# Side-chain swaps in a minibinder against an RNA polymerase sigma subunit

The starting design is a 63-residue minibinder that lays two helices across a largely helical surface of its target, RNA polymerase subunit sigma. All structures and binding outcomes here come from computation, not measurement.

Target sequence: MNGESALAPDAEDTALLARIATGSEAAMGVFYHRHEARVYAFVMQRLGNAADAAEVLNEVMLEVWRSAKHFAGRAKVTTWLLGIAHNRSIDLLRRRGRRAADSLDFDVVDDRPDPGPAAVAHAQNGEYIRRCMHGLPEAQRQVVHLTFFEDLPYGEIAEILSIPEGTVKTRMFHARKALAQCLEQLGARP

Starting design: MTLEELKENILILKNEWLIIFDYKDKEPGYNDPDKDFELADEVKAEWRKEIKKLEEEYERENA

Modelled complex:
Amino acid sequence: MNGESALAPDAEDTALLARIATGSEAAMGVFYHRHEARVYAFVMQRLGNAADAAEVLNEVMLEVWRSAKHFAGRAKVTTWLLGIAHNRSIDLLRRRGRRAADSLDFDVVDDRPDPGPAAVAHAQNGEYIRRCMHGLPEAQRQVVHLTFFEDLPYGEIAEILSIPEGTVKTRMFHARKALAQCLEQLGARP
Amino acid sequence: MTLEELKENILILKNEWLIIFDYKDKEPGYNDPDKDFELADEVKAEWRKEIKKLEEEYERENA
């Protein structure tokens, strides 16, 4: 009737955090399932390793559990959450004493049934995007991911990544040029 | 539809809007970093309605 949950996803997340802050394991479970894929996909852009991404995901969700009562409401919950994920993925790399690995496992075969020609075309575009995204420098890949796969404006991206807005714009510009070149080489068509 | 099907369909749409965004790079006047996010917003606006329809369908079926 009032449509509040359909029109205000951040309000739903804020209510979940309030319940988590009072010790609700049920609310934590709902929050985990709502955001698990978002966090995993984001940290994978930097880490390129499934085991590392799973480790950071667990660290992020533990921090949510422990610090939900300190959420001040100044940013959207997703901005706050992805900021935690950003920091925790950097901390993981520092513990390893290395830079992020850019390699992803591109040889994993998708065994889902072939539903027809349209689904084949969509699967090909997904493969082209994965290949081209993998070729981007990590910093550029993160900006593209946050812009298009999280549908975030550049101001929120700058906040999540703790970089100037001008840097976000410059990274997108270079990423766009690299992606266009890569997609053309692969023969991708809209 | 299932939650997994919803997620897959949304990913398909997001891959499509990214490809369309990159194809607009070939148009005159798109060499300004300040305009890339305006272009991205235009492309995303075209696809947000489709994503919202999918989300509403899922919610109706699982209410």

The binder's first helix runs past target residues I129, F148, F149 and L183, while its second meets target Y154, K169 and F173. Salt bridges tie binder K44 and R48 to target D151. Each round makes one or two swaps in the baseline, the best design so far.

## Round 1: D36Q

What happens when aspartate 36, in the binder's second helix, becomes glutamine?

Result: Predicted binding is stronger, and D36Q joins the baseline. The side chain still rests on target F173, but its salt bridge to target R176 becomes a hydrogen bond. That arginine also gains a bond to the backbone of binder F21 and loses its salt bridge with binder D25. The benefit may lie in this rearrangement.

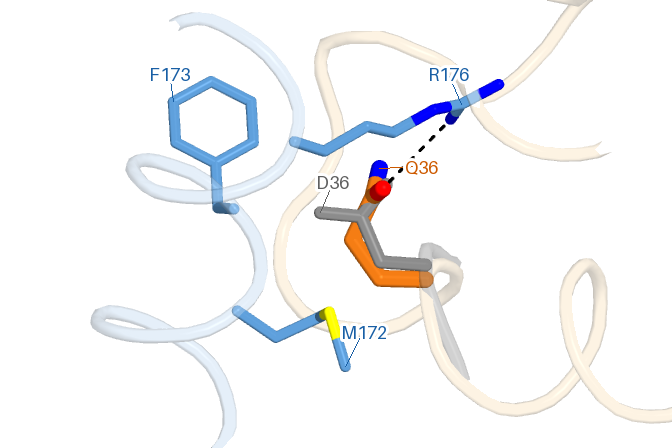
D36Q, with the old side chain in gray, the new one in orange, and target M172, F173 and R176 in blue. Dashes in these pictures mark polar contacts in a single prediction; a bond that most other predictions lack is treated as absent in the text.

## Round 2: K14T

How does threonine fare in place of the first helix's lysine 14?

Result: The variant is expected to be a far weaker binder, so the baseline stands. Lysine lies against target F149 and hydrogen-bonds to its backbone. Threonine is probably too short to do the same, although the variant cannot be placed reliably on the target, leaving its contacts unknown.

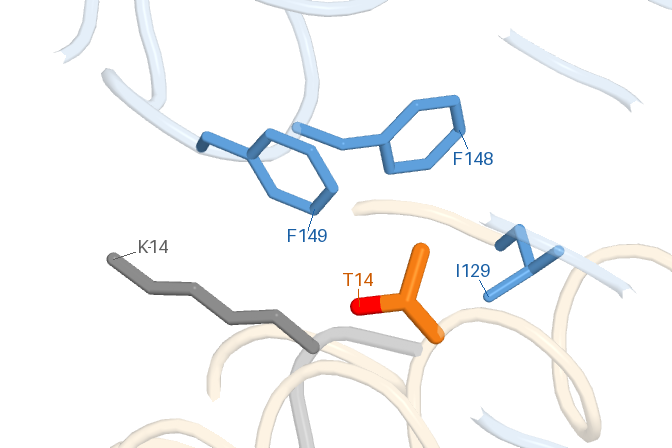
K14T beside target I129, F148 and F149.

## Round 3: F37D

What does exchanging phenylalanine 37 for aspartate do in the second helix?

Result: It is predicted to weaken binding greatly and is dropped. Phenylalanine nestles among target T147, Y154, I157, V168, K169 and M172, whereas aspartate reaches only Y154. Placing a charge against this largely nonpolar patch probably adds to the cost.

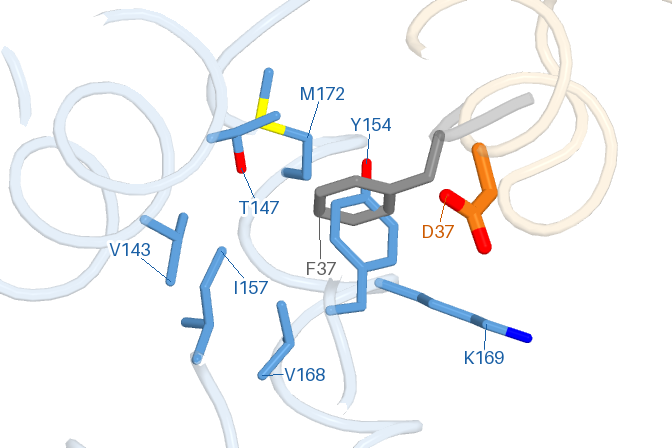
F37D among target Y154, I157, V168 and M172.

## Round 4: D22V

What if aspartate 22 in the first helix becomes valine?

Result: The swap is expected to help and is carried forward. Both side chains sit against target L179, A180 and L183. Valine likely suits these hydrophobic neighbours because it covers them without pulling a charged group out of water.

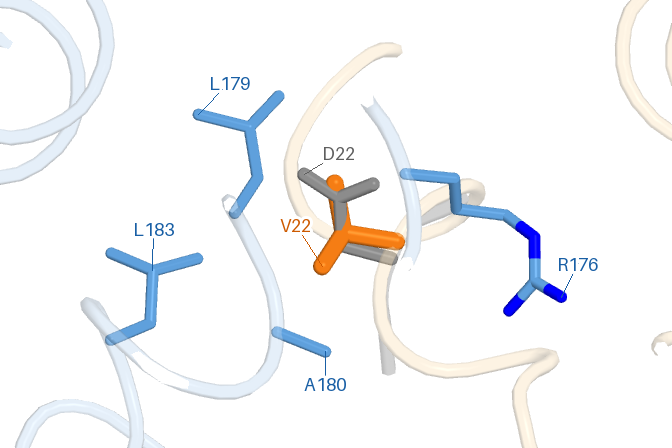
D22V facing target L179, A180 and L183.

## Round 5: A40H

How does histidine compare with alanine at position 40 of the second helix?

Result: Predicted binding is much weaker, and alanine stays. Alanine touches target F148; histidine keeps that contact, adds target T147 and Y154, and hydrogen-bonds to the latter. These gains do not explain the outcome, though crowding or burial of the polar ring might.

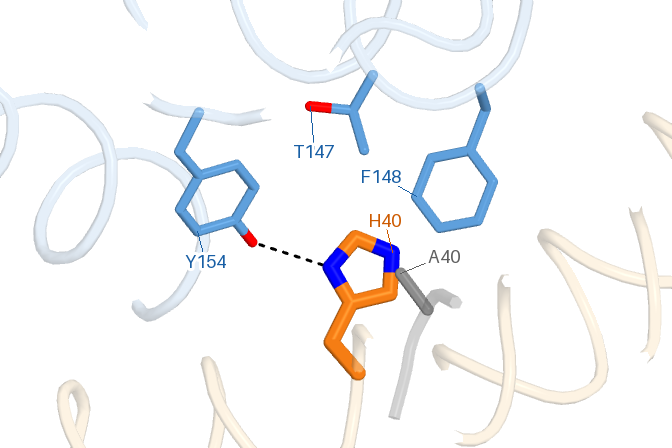
A40H next to target T147, F148 and Y154.

## Round 6: E8K+K26T

What follows when the first helix takes lysine for glutamate 8 and threonine for lysine 26?

Result: Predicted binding is about the same, and neither swap is kept. Reversing the charge at position 8 removes a salt bridge to target R112, and threonine 26 loses a faint contact with target R189. Neither interaction appears essential.

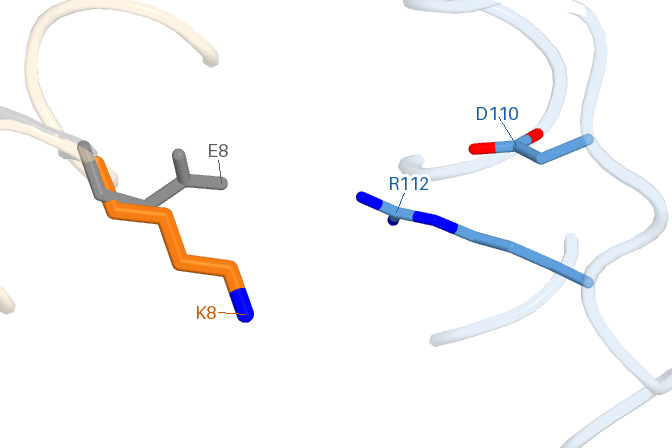
E8K near target D110 and R112.

## Round 7: F37Y

What is the effect of tyrosine in place of binder phenylalanine 37?

Result: F37Y is expected to hurt and is set aside. Although tyrosine adds only a hydroxyl, it retains just target Y154 from phenylalanine's partners. The patch may have no suitable place for that polar tip, forcing the ring to shift.

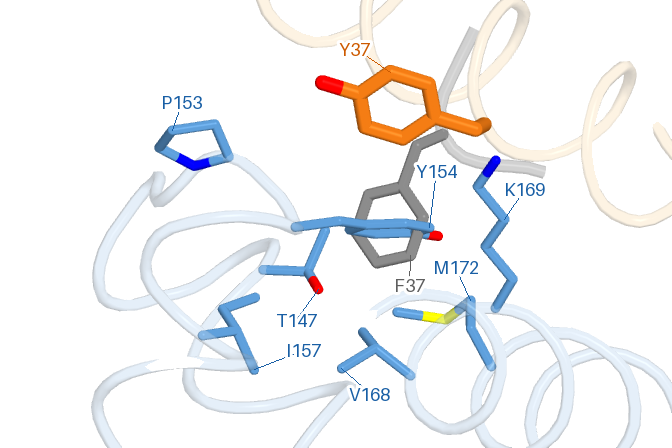
F37Y with target P153, Y154, K169 and M172.

## Round 8: F37I

And if binder phenylalanine 37 becomes isoleucine?

Result: This design is expected to be a weaker binder, leaving the baseline unchanged. Isoleucine meets target Y154 and K169 but misses T147, I157, V168 and M172, and binder A40 loses contact with target F148. Hydrophobicity alone seems insufficient, and the branched shape may fit poorly.

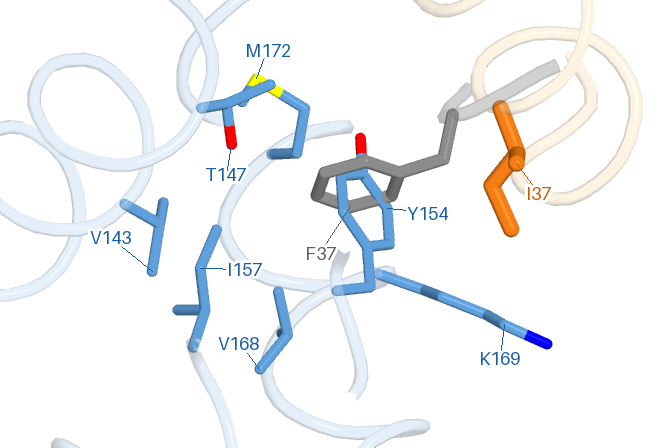
F37I amid target Y154, I157, K169 and M172.

## Round 9: E8K+Y23L

How does the first helix respond to lysine for glutamate 8 together with leucine for tyrosine 23?

Result: The pair leaves predicted binding essentially level and is not adopted. The salt bridge to target R112 disappears again. Leucine preserves tyrosine's contacts with target L183 and P190, but loses those with R189, including a backbone hydrogen bond. Nonpolar contact may be enough at position 23.

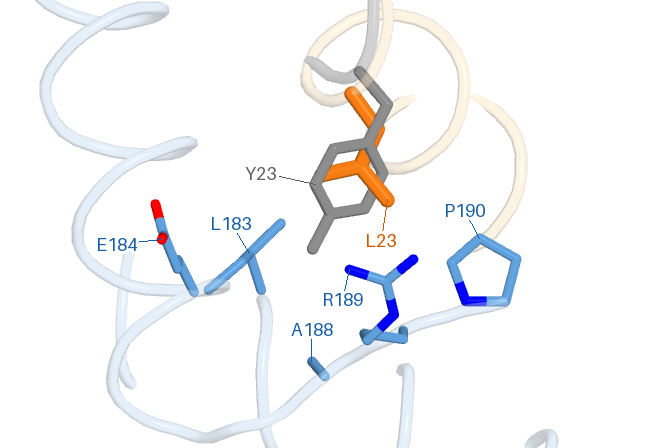
Y23L alongside target L183, R189 and P190.

## Round 10: K14G

What happens with glycine in place of binder lysine 14?

Result: Predicted binding is far weaker, so lysine remains. Glycine only grazes target F149, and the hydrogen bond to its backbone is gone. Binder L11 and W17 also lose their hold on target F149 and F148, respectively. Beyond removing an anchor, glycine may loosen the helix.

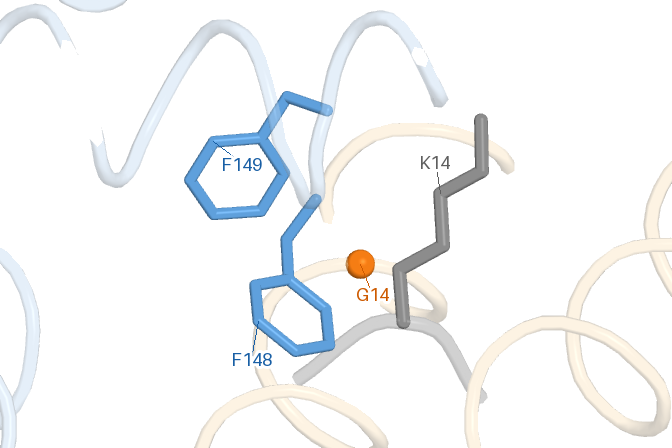
K14G beside target F148 and F149.

## Round 11: I19L

What comes of replacing isoleucine 19, in the first helix, with leucine?

Result: Little change in binding is predicted, and the baseline holds. Leucine stays against target N125 while trading target I129 for P190. The two isomers seem to offer comparable nonpolar surface here.

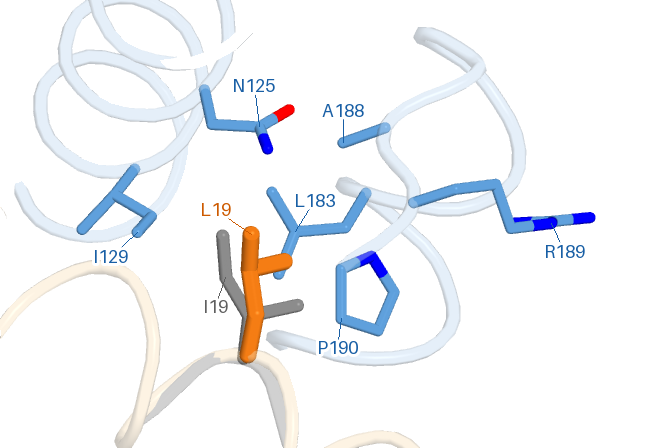
I19L near target N125, I129 and P190.

## Round 12: F37A+W47L

What if the second helix takes alanine for phenylalanine 37 and leucine for tryptophan 47?

Result: Together the swaps are predicted to strengthen binding, and both enter the baseline. Alanine keeps only target Y154 and K169 from the ring's partners. Leucine 47 brushes target F148, where tryptophan had no lasting target contact. Elsewhere, binder P33 gains target K169, while binder W17 largely withdraws from target F148.

The contacts do not readily explain this, given the other swaps at position 37. Two smaller side chains may let the helices settle differently, but neither swap is tested alone, so neither can take the credit.

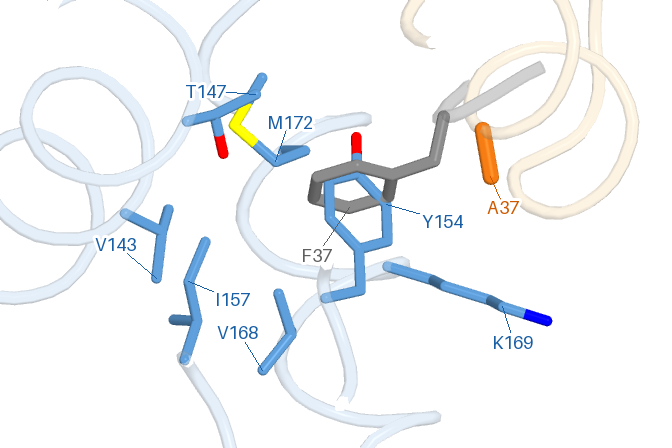
F37A with target Y154, V168, K169 and M172.

## Round 13: W17I

How does isoleucine do in place of tryptophan 17 in the first helix?

Result: The variant is expected to bind about as well and is not carried forward. Isoleucine sits against target F148, which tryptophan now only skims, but the backbone of binder F21 loses its hydrogen bond to target R176. The two effects may cancel.

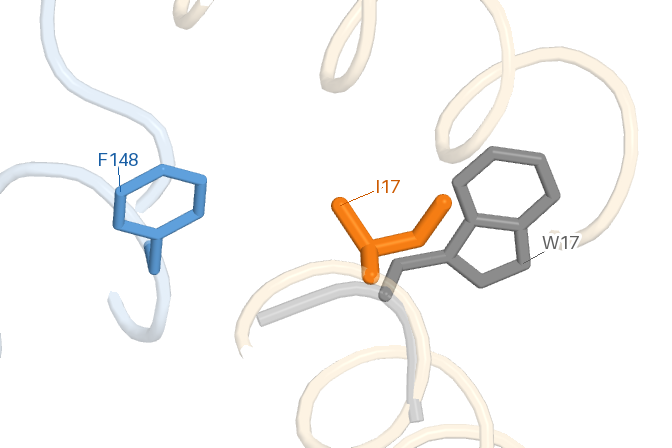
W17I next to target F148.

## Round 14: L11F+K14L

What happens when leucine 11 becomes phenylalanine and lysine 14 becomes leucine, both in the first helix?

Result: The combination is expected to hurt, and the baseline stays. Both new side chains still touch target F149, but leucine cannot supply lysine's hydrogen bond to its backbone. That loss would fit the other results at position 14, although L11F could also contribute.

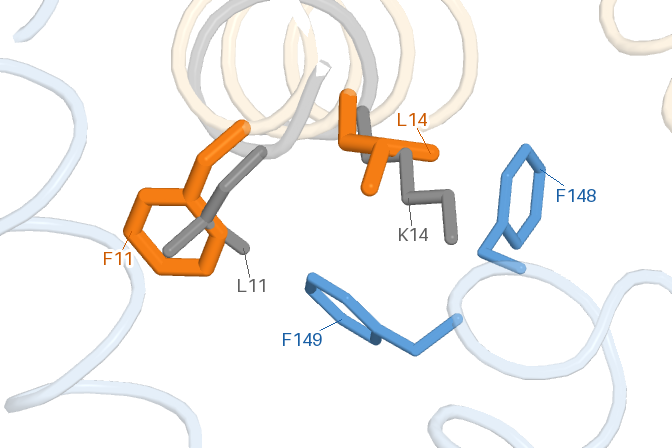
L11F+K14L beside target F148 and F149.

## Round 15: K24V+D25V

How do valines fare in place of lysine 24 and aspartate 25, late in the first helix?

Result: Predicted binding is weaker, and both swaps are dropped. Valine 25 makes fuller contact with target R176 than aspartate does, but that arginine loses its hydrogen bonds to the binder backbone at positions 21 and 24. Binder F21 also parts from target M172. Valine is a relatively poor helix former, so either swap may distort this turn.

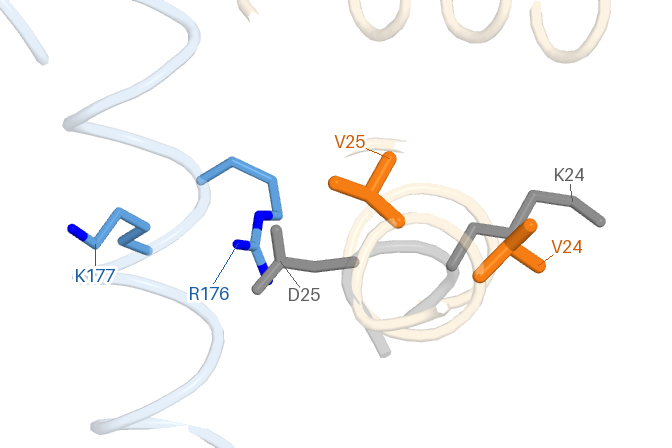
K24V+D25V near target R176 and K177.

## Round 16: F21Y

What does tyrosine do in place of the first helix's phenylalanine 21?

Result: Predicted binding hardly moves, so phenylalanine is retained. Tyrosine still lies against target F148 and R176, but loses target M172 and the backbone hydrogen bond to R176. A new bond from binder Y23 to the backbone of target L183 may compensate.

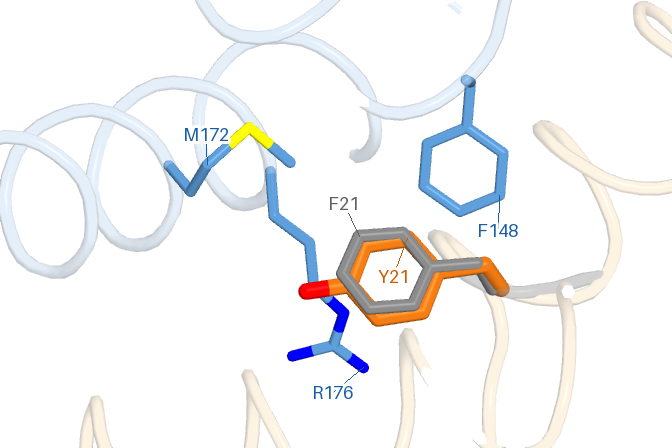
F21Y among target F148, M172 and R176.

## The resulting design

The best design overall carries D22V+D36Q+F37A+W47L. It is expected to be a far stronger binder than the start, and its interface is modelled with confidence.

Final sequence: MTLEELKENILILKNEWLIIFVYKDKEPGYNDPDKQAELADEVKAELRKEIKKLEEEYERENA

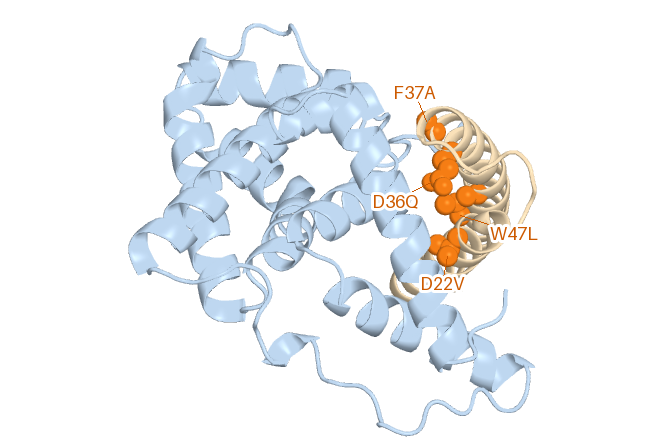
The whole final complex, with the target in pale blue, the binder in pale orange and the swapped side chains as orange spheres.

## What this target wants from a binder

The predictions favor a first helix with a hydrophobic face. Binder L11, L18, I19 and F21 cover the target surface around I129, F148 and F149, and valine suits position 22 better than aspartate, opposite target L179, A180 and L183. They also favor particular polar contacts: binder K14 reaching the backbone of target F149, and the binder backbone at 21 and 24 bonding to target R176, with neutral glutamine nearby at 36. Salt bridges from binder D34 to target K169, and from binder K44 and R48 to target D151, persist but are untested.

In the second helix, the predictions prefer alanine to histidine at 40. At 37, phenylalanine outranks aspartate, tyrosine and isoleucine, yet alanine paired with leucine 47 does better still. Binder positions 8, 17, 19, 21, 23 and 26 tolerate the swaps tried. The predictions argue against replacing lysine 14, putting acidic side chains on nonpolar patches, enlarging position 40, or placing valines together at 24 and 25.